The starting design was a helical minibinder of 70 residues, directed against a glyoxalase-like domain-containing protein from Actinomycetota.

Target: MRFQIAVDAADPHRLADFWAAALGWAVEDHEPAVRAALEAGHADDTDVVTHNGRLAWSAAAAAVLPGSTREDSGRRLLFQAVPEAKAGKNRLHLDLSVGRDRLDAETERLTALGATVLYRVDEPAGFHVTLQDPEGNEFCVQ

Starting design: MEEFSEEELEKLIKIMVKQMFIHGNQEELIEAIKNGYLEPGSPKFREFLKRYYPYFLEELRRRRRRRRRR

All structures and binding outcomes described here came from computation, and none was measured.

The binder's first two helices formed most of the interface. On helix 1, V17 and F21 rested against target W57, while I22 lay on target L78 and hydrogen-bonded through its backbone to target Q4 and R76. On helix 2, I30 and I33 covered an alanine-rich target helix. Binder I13, K14, I33 and L38 surrounded target H42, and binder K14 and E28 formed salt bridges with target D44 and R70, respectively. Each mutant was built on and compared with the best design so far, called the parent sequence.

## H23->E and L38->N

Binder H23 grazed target R70 and R76, while loop residue L38 leaned on target H42 and made a backbone hydrogen bond to it. The mutant's predicted binding was judged worse than that of the parent sequence. It could not be placed reliably, so any cost from losing leucine's nonpolar contact remained conjecture.

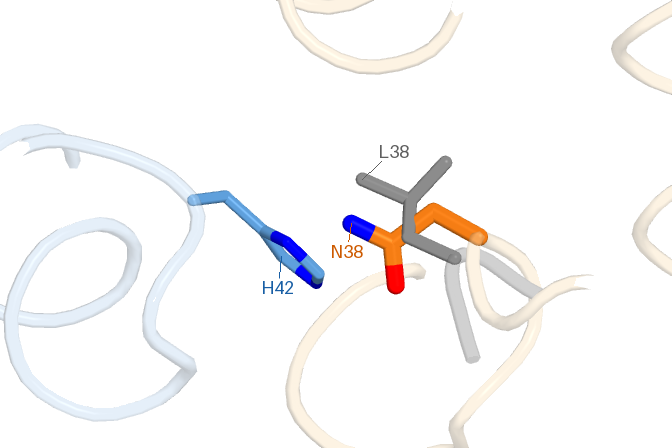
The L38->N swap beside target H42, with the old side chain gray, the new one orange and target residues blue. These views use one predicted model apiece and draw its polar contacts as dashes; a bond that most other predictions lack is treated as absent in the text.

## K18->L and F21->T

On helix 1, K18 had no lasting target contact, and F21 lay against target W57 and A60. All told, the mutant was predicted to bind more strongly, and it became the parent sequence. L18 now reached target W57, while T21 touched target H30 and W57, hydrogen-bonded to W57 and retained the backbone bond to target R76. Pairing a nonpolar side chain with a small polar one probably suited the tryptophan, although neither swap was tested alone.

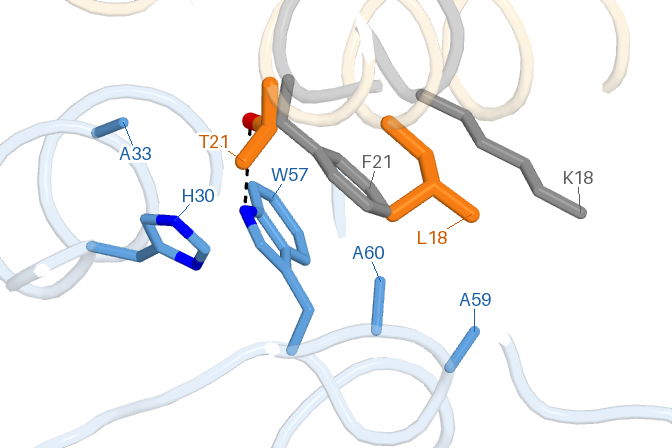
F21->T and K18->L near target H30, W57, A59 and A60.

## I13->V, I22->V and E28->K

Binder I13 touched target H42, I22 touched target L78, and E28 paired with target R70. Together the swaps appeared inconsequential for predicted binding and were not retained. Both valines preserved the isoleucines' contacts. K28 put a positive charge near the arginine, suggesting that the salt bridge was dispensable or its loss offset elsewhere.

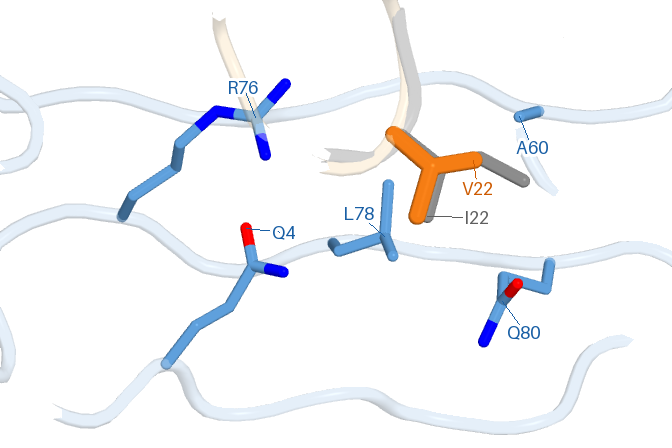
I22->V among target Q4, A60, R76, L78 and Q80.

## K14->V, I22->L and L38->I

Binder K14 lay along target H42 and A43 and paired with target D44; I22 met target L78, and L38 met target H42. Modelled binding was greatly diminished by these swaps. L22 and I38 maintained the old contacts, but V14 only brushed target H42 and D47. Losing the lysine's reach and charge beside an acidic patch was the likeliest cause.

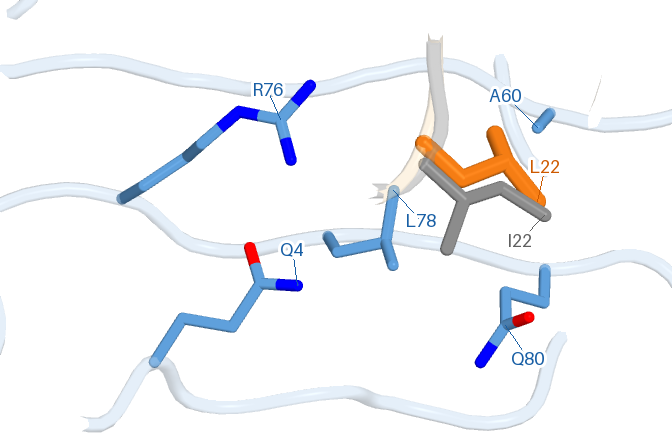
I22->L with target Q4, R76 and L78.

## V17->Y and L38->N

Binder V17 rested on target W57, and L38 on target H42. Predicted affinity declined steeply from the parent sequence. Y17 spread across target A36, A37, H42 and W57, yet N38 made only faint contact and binder K14 lost its salt bridge to target D44. The bulky ring may have displaced its neighbors, or the missing leucine may have been responsible.

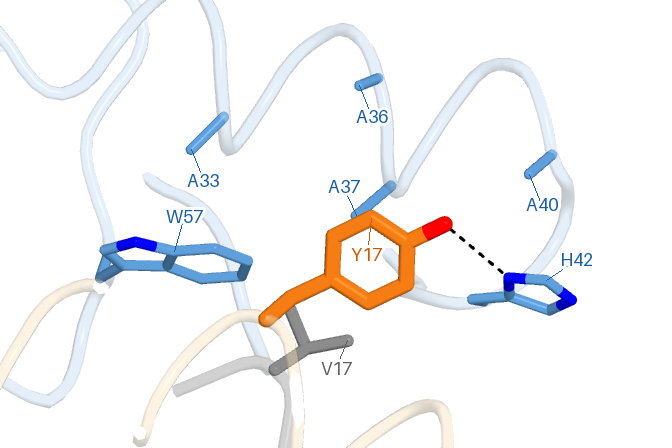
V17->Y amid target A36, A37, H42 and W57.

## E28->I, I30->N and L38->Y

Binder E28 paired with target R70, I30 covered target P32 and A33, and L38 adjoined target H42. Set against the parent sequence, computed binding was judged far worse, and no dependable pose emerged. Asparagine is a poor match for proline and alanine side chains, but the other swaps could also have contributed.

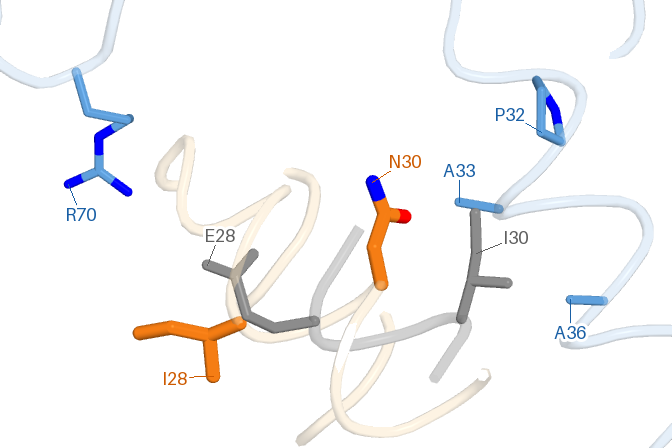
I30->N and E28->I with target P32, A33, A36 and R70.

## K14->N, I22->V and L29->F

Binder K14 contacted target H42, A43 and D44, I22 lay on target L78, and L29 skimmed target A33. Overall, the mutant was expected to bind much more weakly, and its placement was uncertain. Because V22 had been tolerated in an earlier mutant, suspicion fell on the lost lysine charge or the added bulk of F29.

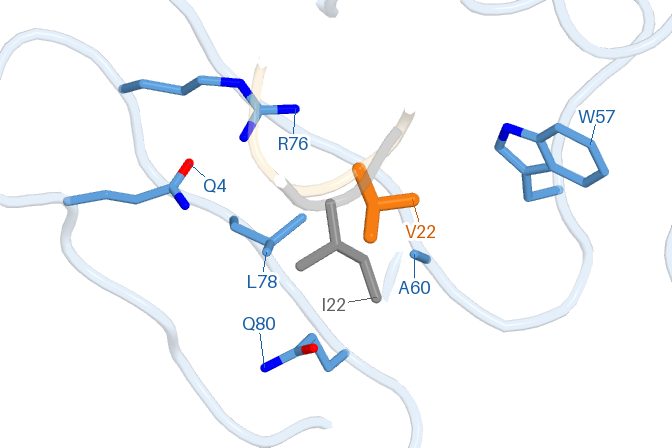
I22->V beside target Q4, W57, R76 and L78.

## V17->Q and E39->D

Binder V17 touched target W57, whereas E39 only bordered target H42. These swaps appeared neutral for predicted binding, and the parent sequence stood. Q17 still met the tryptophan and hydrogen-bonded to the backbone of target H42, which D39 also engaged. These polar gains may have been balanced by losses, including binder L18's contact with target W57.

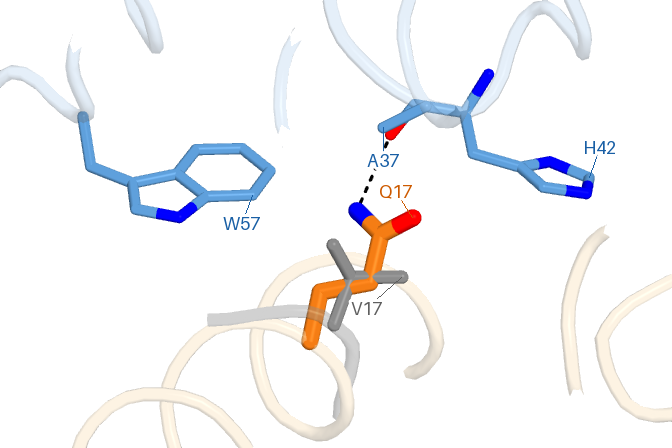
V17->Q with target A37, H42 and W57.

## I13->Q, Q26->F and I33->D

Binder I13 met target H42, Q26 touched target H30 and hydrogen-bonded to target E28, and I33 covered target A36 and A37. Modelled binding was sharply reduced, with no trustworthy pose. Burying an aspartate against alanines, whose side chains cannot satisfy its charge, was one plausible cause.

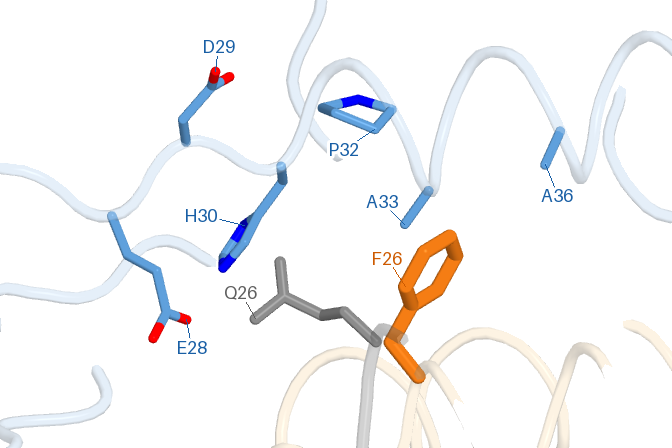
Q26->F near target E28, H30 and A33.

## V17->E, E28->F and L38->R

The original binder residues contacted target W57, R70 and H42, respectively. Predicted affinity fell far below that of the parent sequence, and the complex could not be modelled with confidence. Since the similarly sized glutamine had been tolerated at position 17, placing charges at nonpolar contacts 17 and 38 seemed a possible explanation.

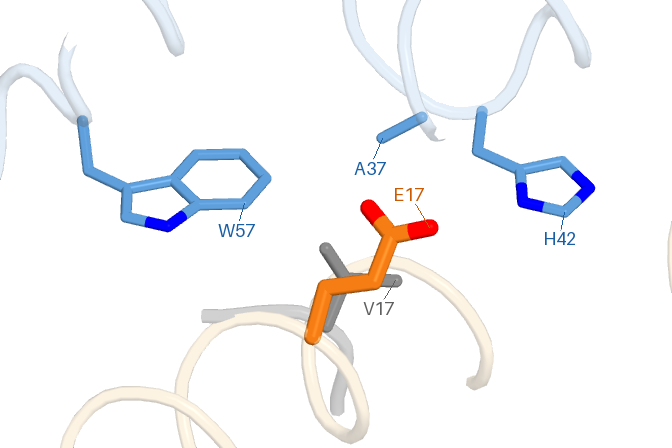
V17->E beside target A37, H42 and W57.

## I22->K and R67->K

Binder I22 lay on target L78, its backbone bonded to target Q4 and R76; R67, on helix 3, had no persistent contact. On comparison, predicted binding was judged better, and the mutant became the parent sequence. K22 preserved those interactions, reached target A60 and hydrogen-bonded to target Q80. Lysine's hydrocarbon stem can cover nonpolar surface while its amine finds a polar partner. With K67 still unengaged, this was the likelier source of the gain.

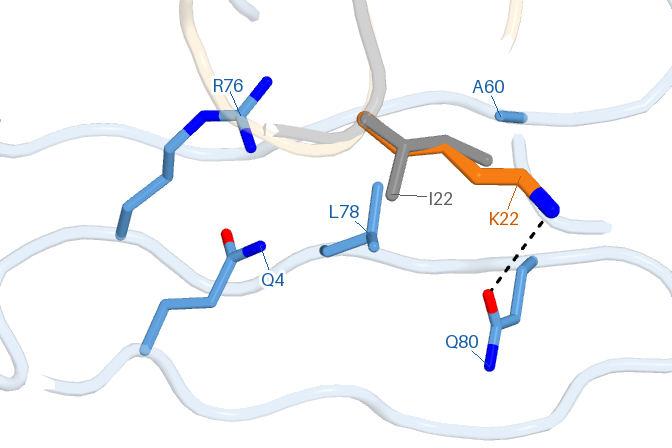
I22->K among target Q4, A60, R76, L78 and Q80.

## L18->E and I30->P

Binder L18 rested on target W57 and A59, and I30 on target P32 and A33. Taken as a whole, the mutant was predicted to bind more weakly. P30 held its contacts and added target A36, but E18 disengaged, and binder K22 lost target A60 and Q80. Removing nonpolar cover from the tryptophan probably mattered, although proline may also have strained helix 2.

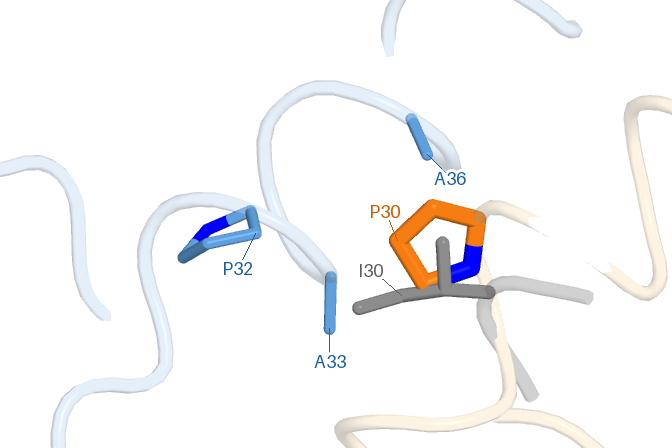
I30->P against target P32, A33 and A36.

## V17->A and I33->P

Binder V17 adjoined target W57, and I33 lay over target A36 and A37. The pair appeared highly detrimental to predicted binding. A17 scarcely reached the tryptophan, and P33 left both alanines for target A40. Both side chains were probably too short for the original fit, and proline also disrupts helical hydrogen bonding.

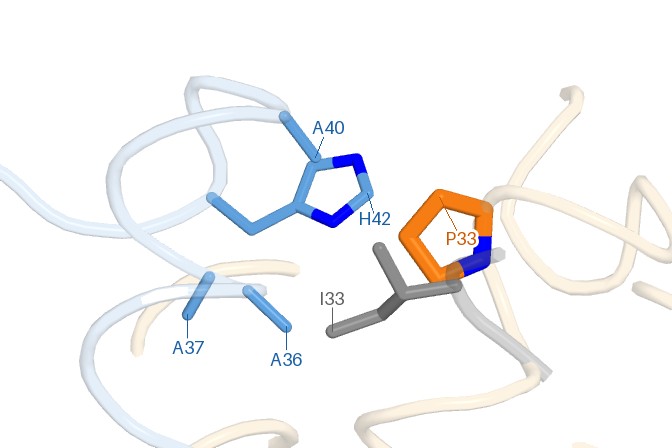
I33->P with target A36, A37, A40 and H42.

## Q26->L and Y55->F

Binder Q26 hydrogen-bonded to target E28, while Y55 on helix 3 made no regular contact. Computed binding was essentially unaffected, and neither swap was kept. L26 settled against target E28 and H30, and F55 stayed clear. Nonpolar contact apparently could substitute for the hydrogen bond.

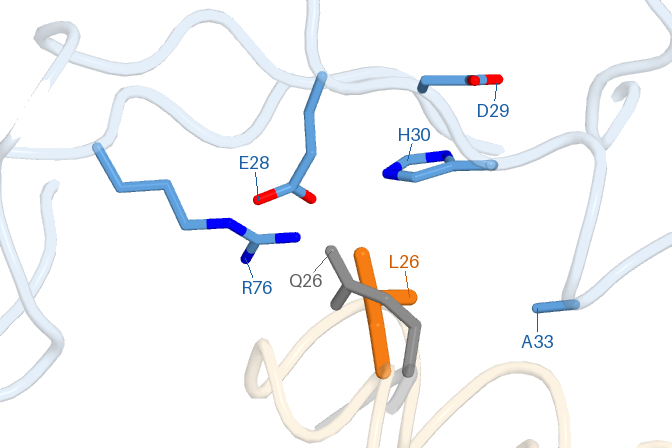
Q26->L beside target E28, H30 and A33.

## E10->S and I33->F

Binder E10 had no stable target partner, and I33 covered target A36 and A37. Predicted affinity showed a large decline. S10 remained unengaged, whereas F33 extended to target A40 and H42, and binder L38 no longer lay against that histidine. The ring may have crowded out the leucine, so broader contact need not have meant a better fit.

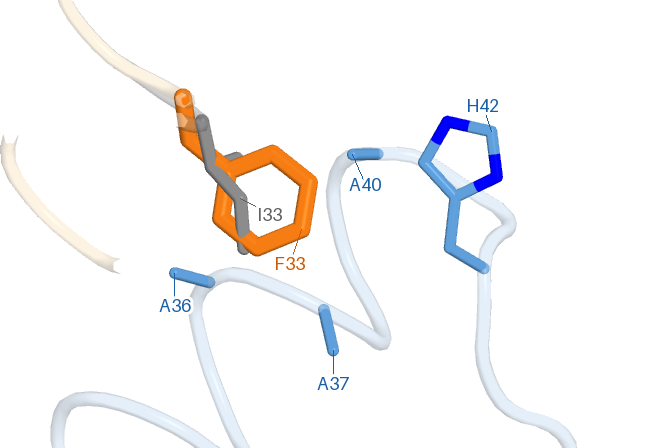
I33->F over target A36, A37, A40 and H42.

## E10->A, N25->E and Y37->E

Binder E10 and Y37 lacked consistent contacts, and loop residue N25 grazed target R70. The mutant's modelled binding was judged better, making it the parent sequence. None of the new side chains gained a firm contact, but binder K14 added a salt bridge to target D47, and I33 reached target H42. The contacts did not reveal which swap helped; attraction between binder E25 and the arginine was one possibility.

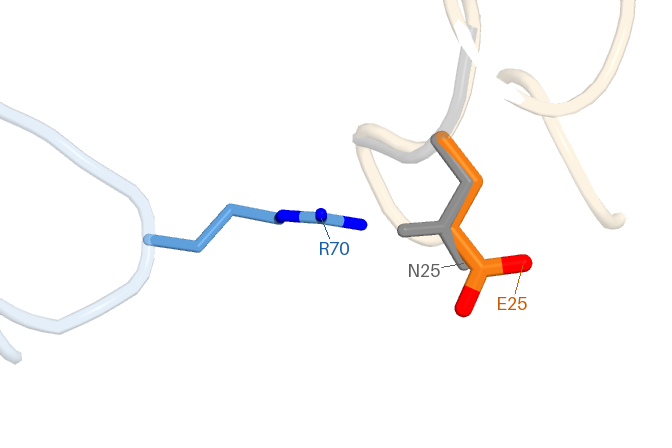
N25->E near target R70.

## T21->R, K22->D and I33->M

Binder T21 engaged target H30, W57 and R76; K22 engaged target Q4, A60, R76, L78 and Q80; and I33 met target A36, A37 and H42. In sum, the mutant was predicted to bind far more weakly. The pose shifted: M33 held its contacts, but R21 merely brushed target Q4 and R76, and D22 moved to target R70. Losing the hydrogen bonds at positions 21 and 22 probably unseated helix 1.

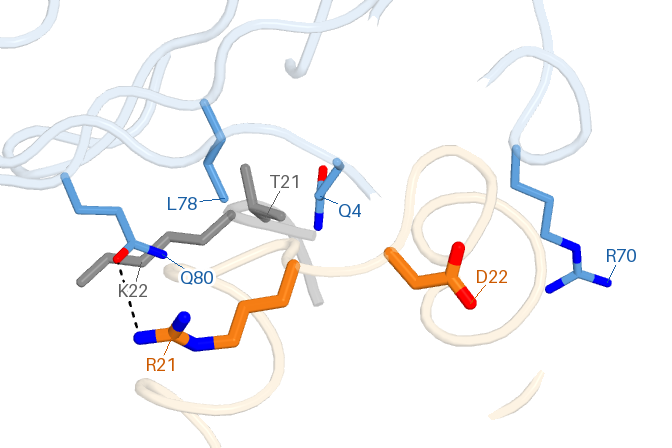
K22->D and T21->R with target Q4, R70, L78 and Q80, the old binder laid onto the new pose.

## H23->M and Y55->F

Binder H23 lightly touched target Q4, R70 and R76, and Y55 lay clear of the target. The swaps appeared to make no difference to predicted binding and were not carried forward. M23 was just as peripheral and F55 made no lasting contact, consistent with neither bearing much of the interface.

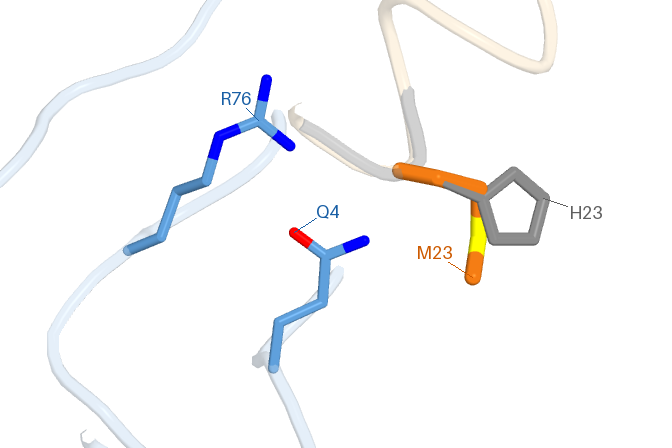
H23->M near target Q4 and R76.

## The final design and the target's preferences

The best design carried E10->A, K18->L, F21->T, I22->K, N25->E, Y37->E and R67->K. It had a confidently modelled interface and was predicted to bind far better than the starting design.

Final design: MEEFSEEELAKLIKIMVLQMTKHGEQEELIEAIKNGELEPGSPKFREFLKRYYPYFLEELRRRRRRKRRR

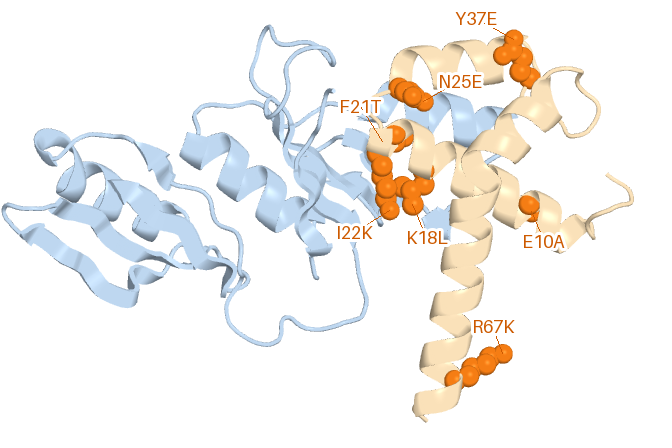
The final complex, with the target pale blue, the binder pale orange and side chains differing from the start as orange spheres.

Because swaps always came in groups, preferences at single positions remained inferences. On binder helix 1, the predictions favored lysine at 14 facing target D44 and D47, and a cluster around target W57: valine or a modest uncharged residue at 17, leucine at 18 and threonine at 21. The binder backbone at 21 and 22 bonded to target R76, with lysine at 22 spanning target L78 and Q80. Across the alanine-rich target helix, the predictions favored isoleucine at binder positions 30 and 33, followed by leucine at 38 against target H42. Binder positions 13, 23, 26, 28 and 55 tolerated some variation.

The predictions argued against removing the charge at binder position 14, introducing acidic residues at 17, 18 or 22, and putting proline into helix 2. Every mutant that replaced binder I33 or L38 fared worse in the models, and aromatic rings at 17 or 33 brought wider contact but weaker predicted binding.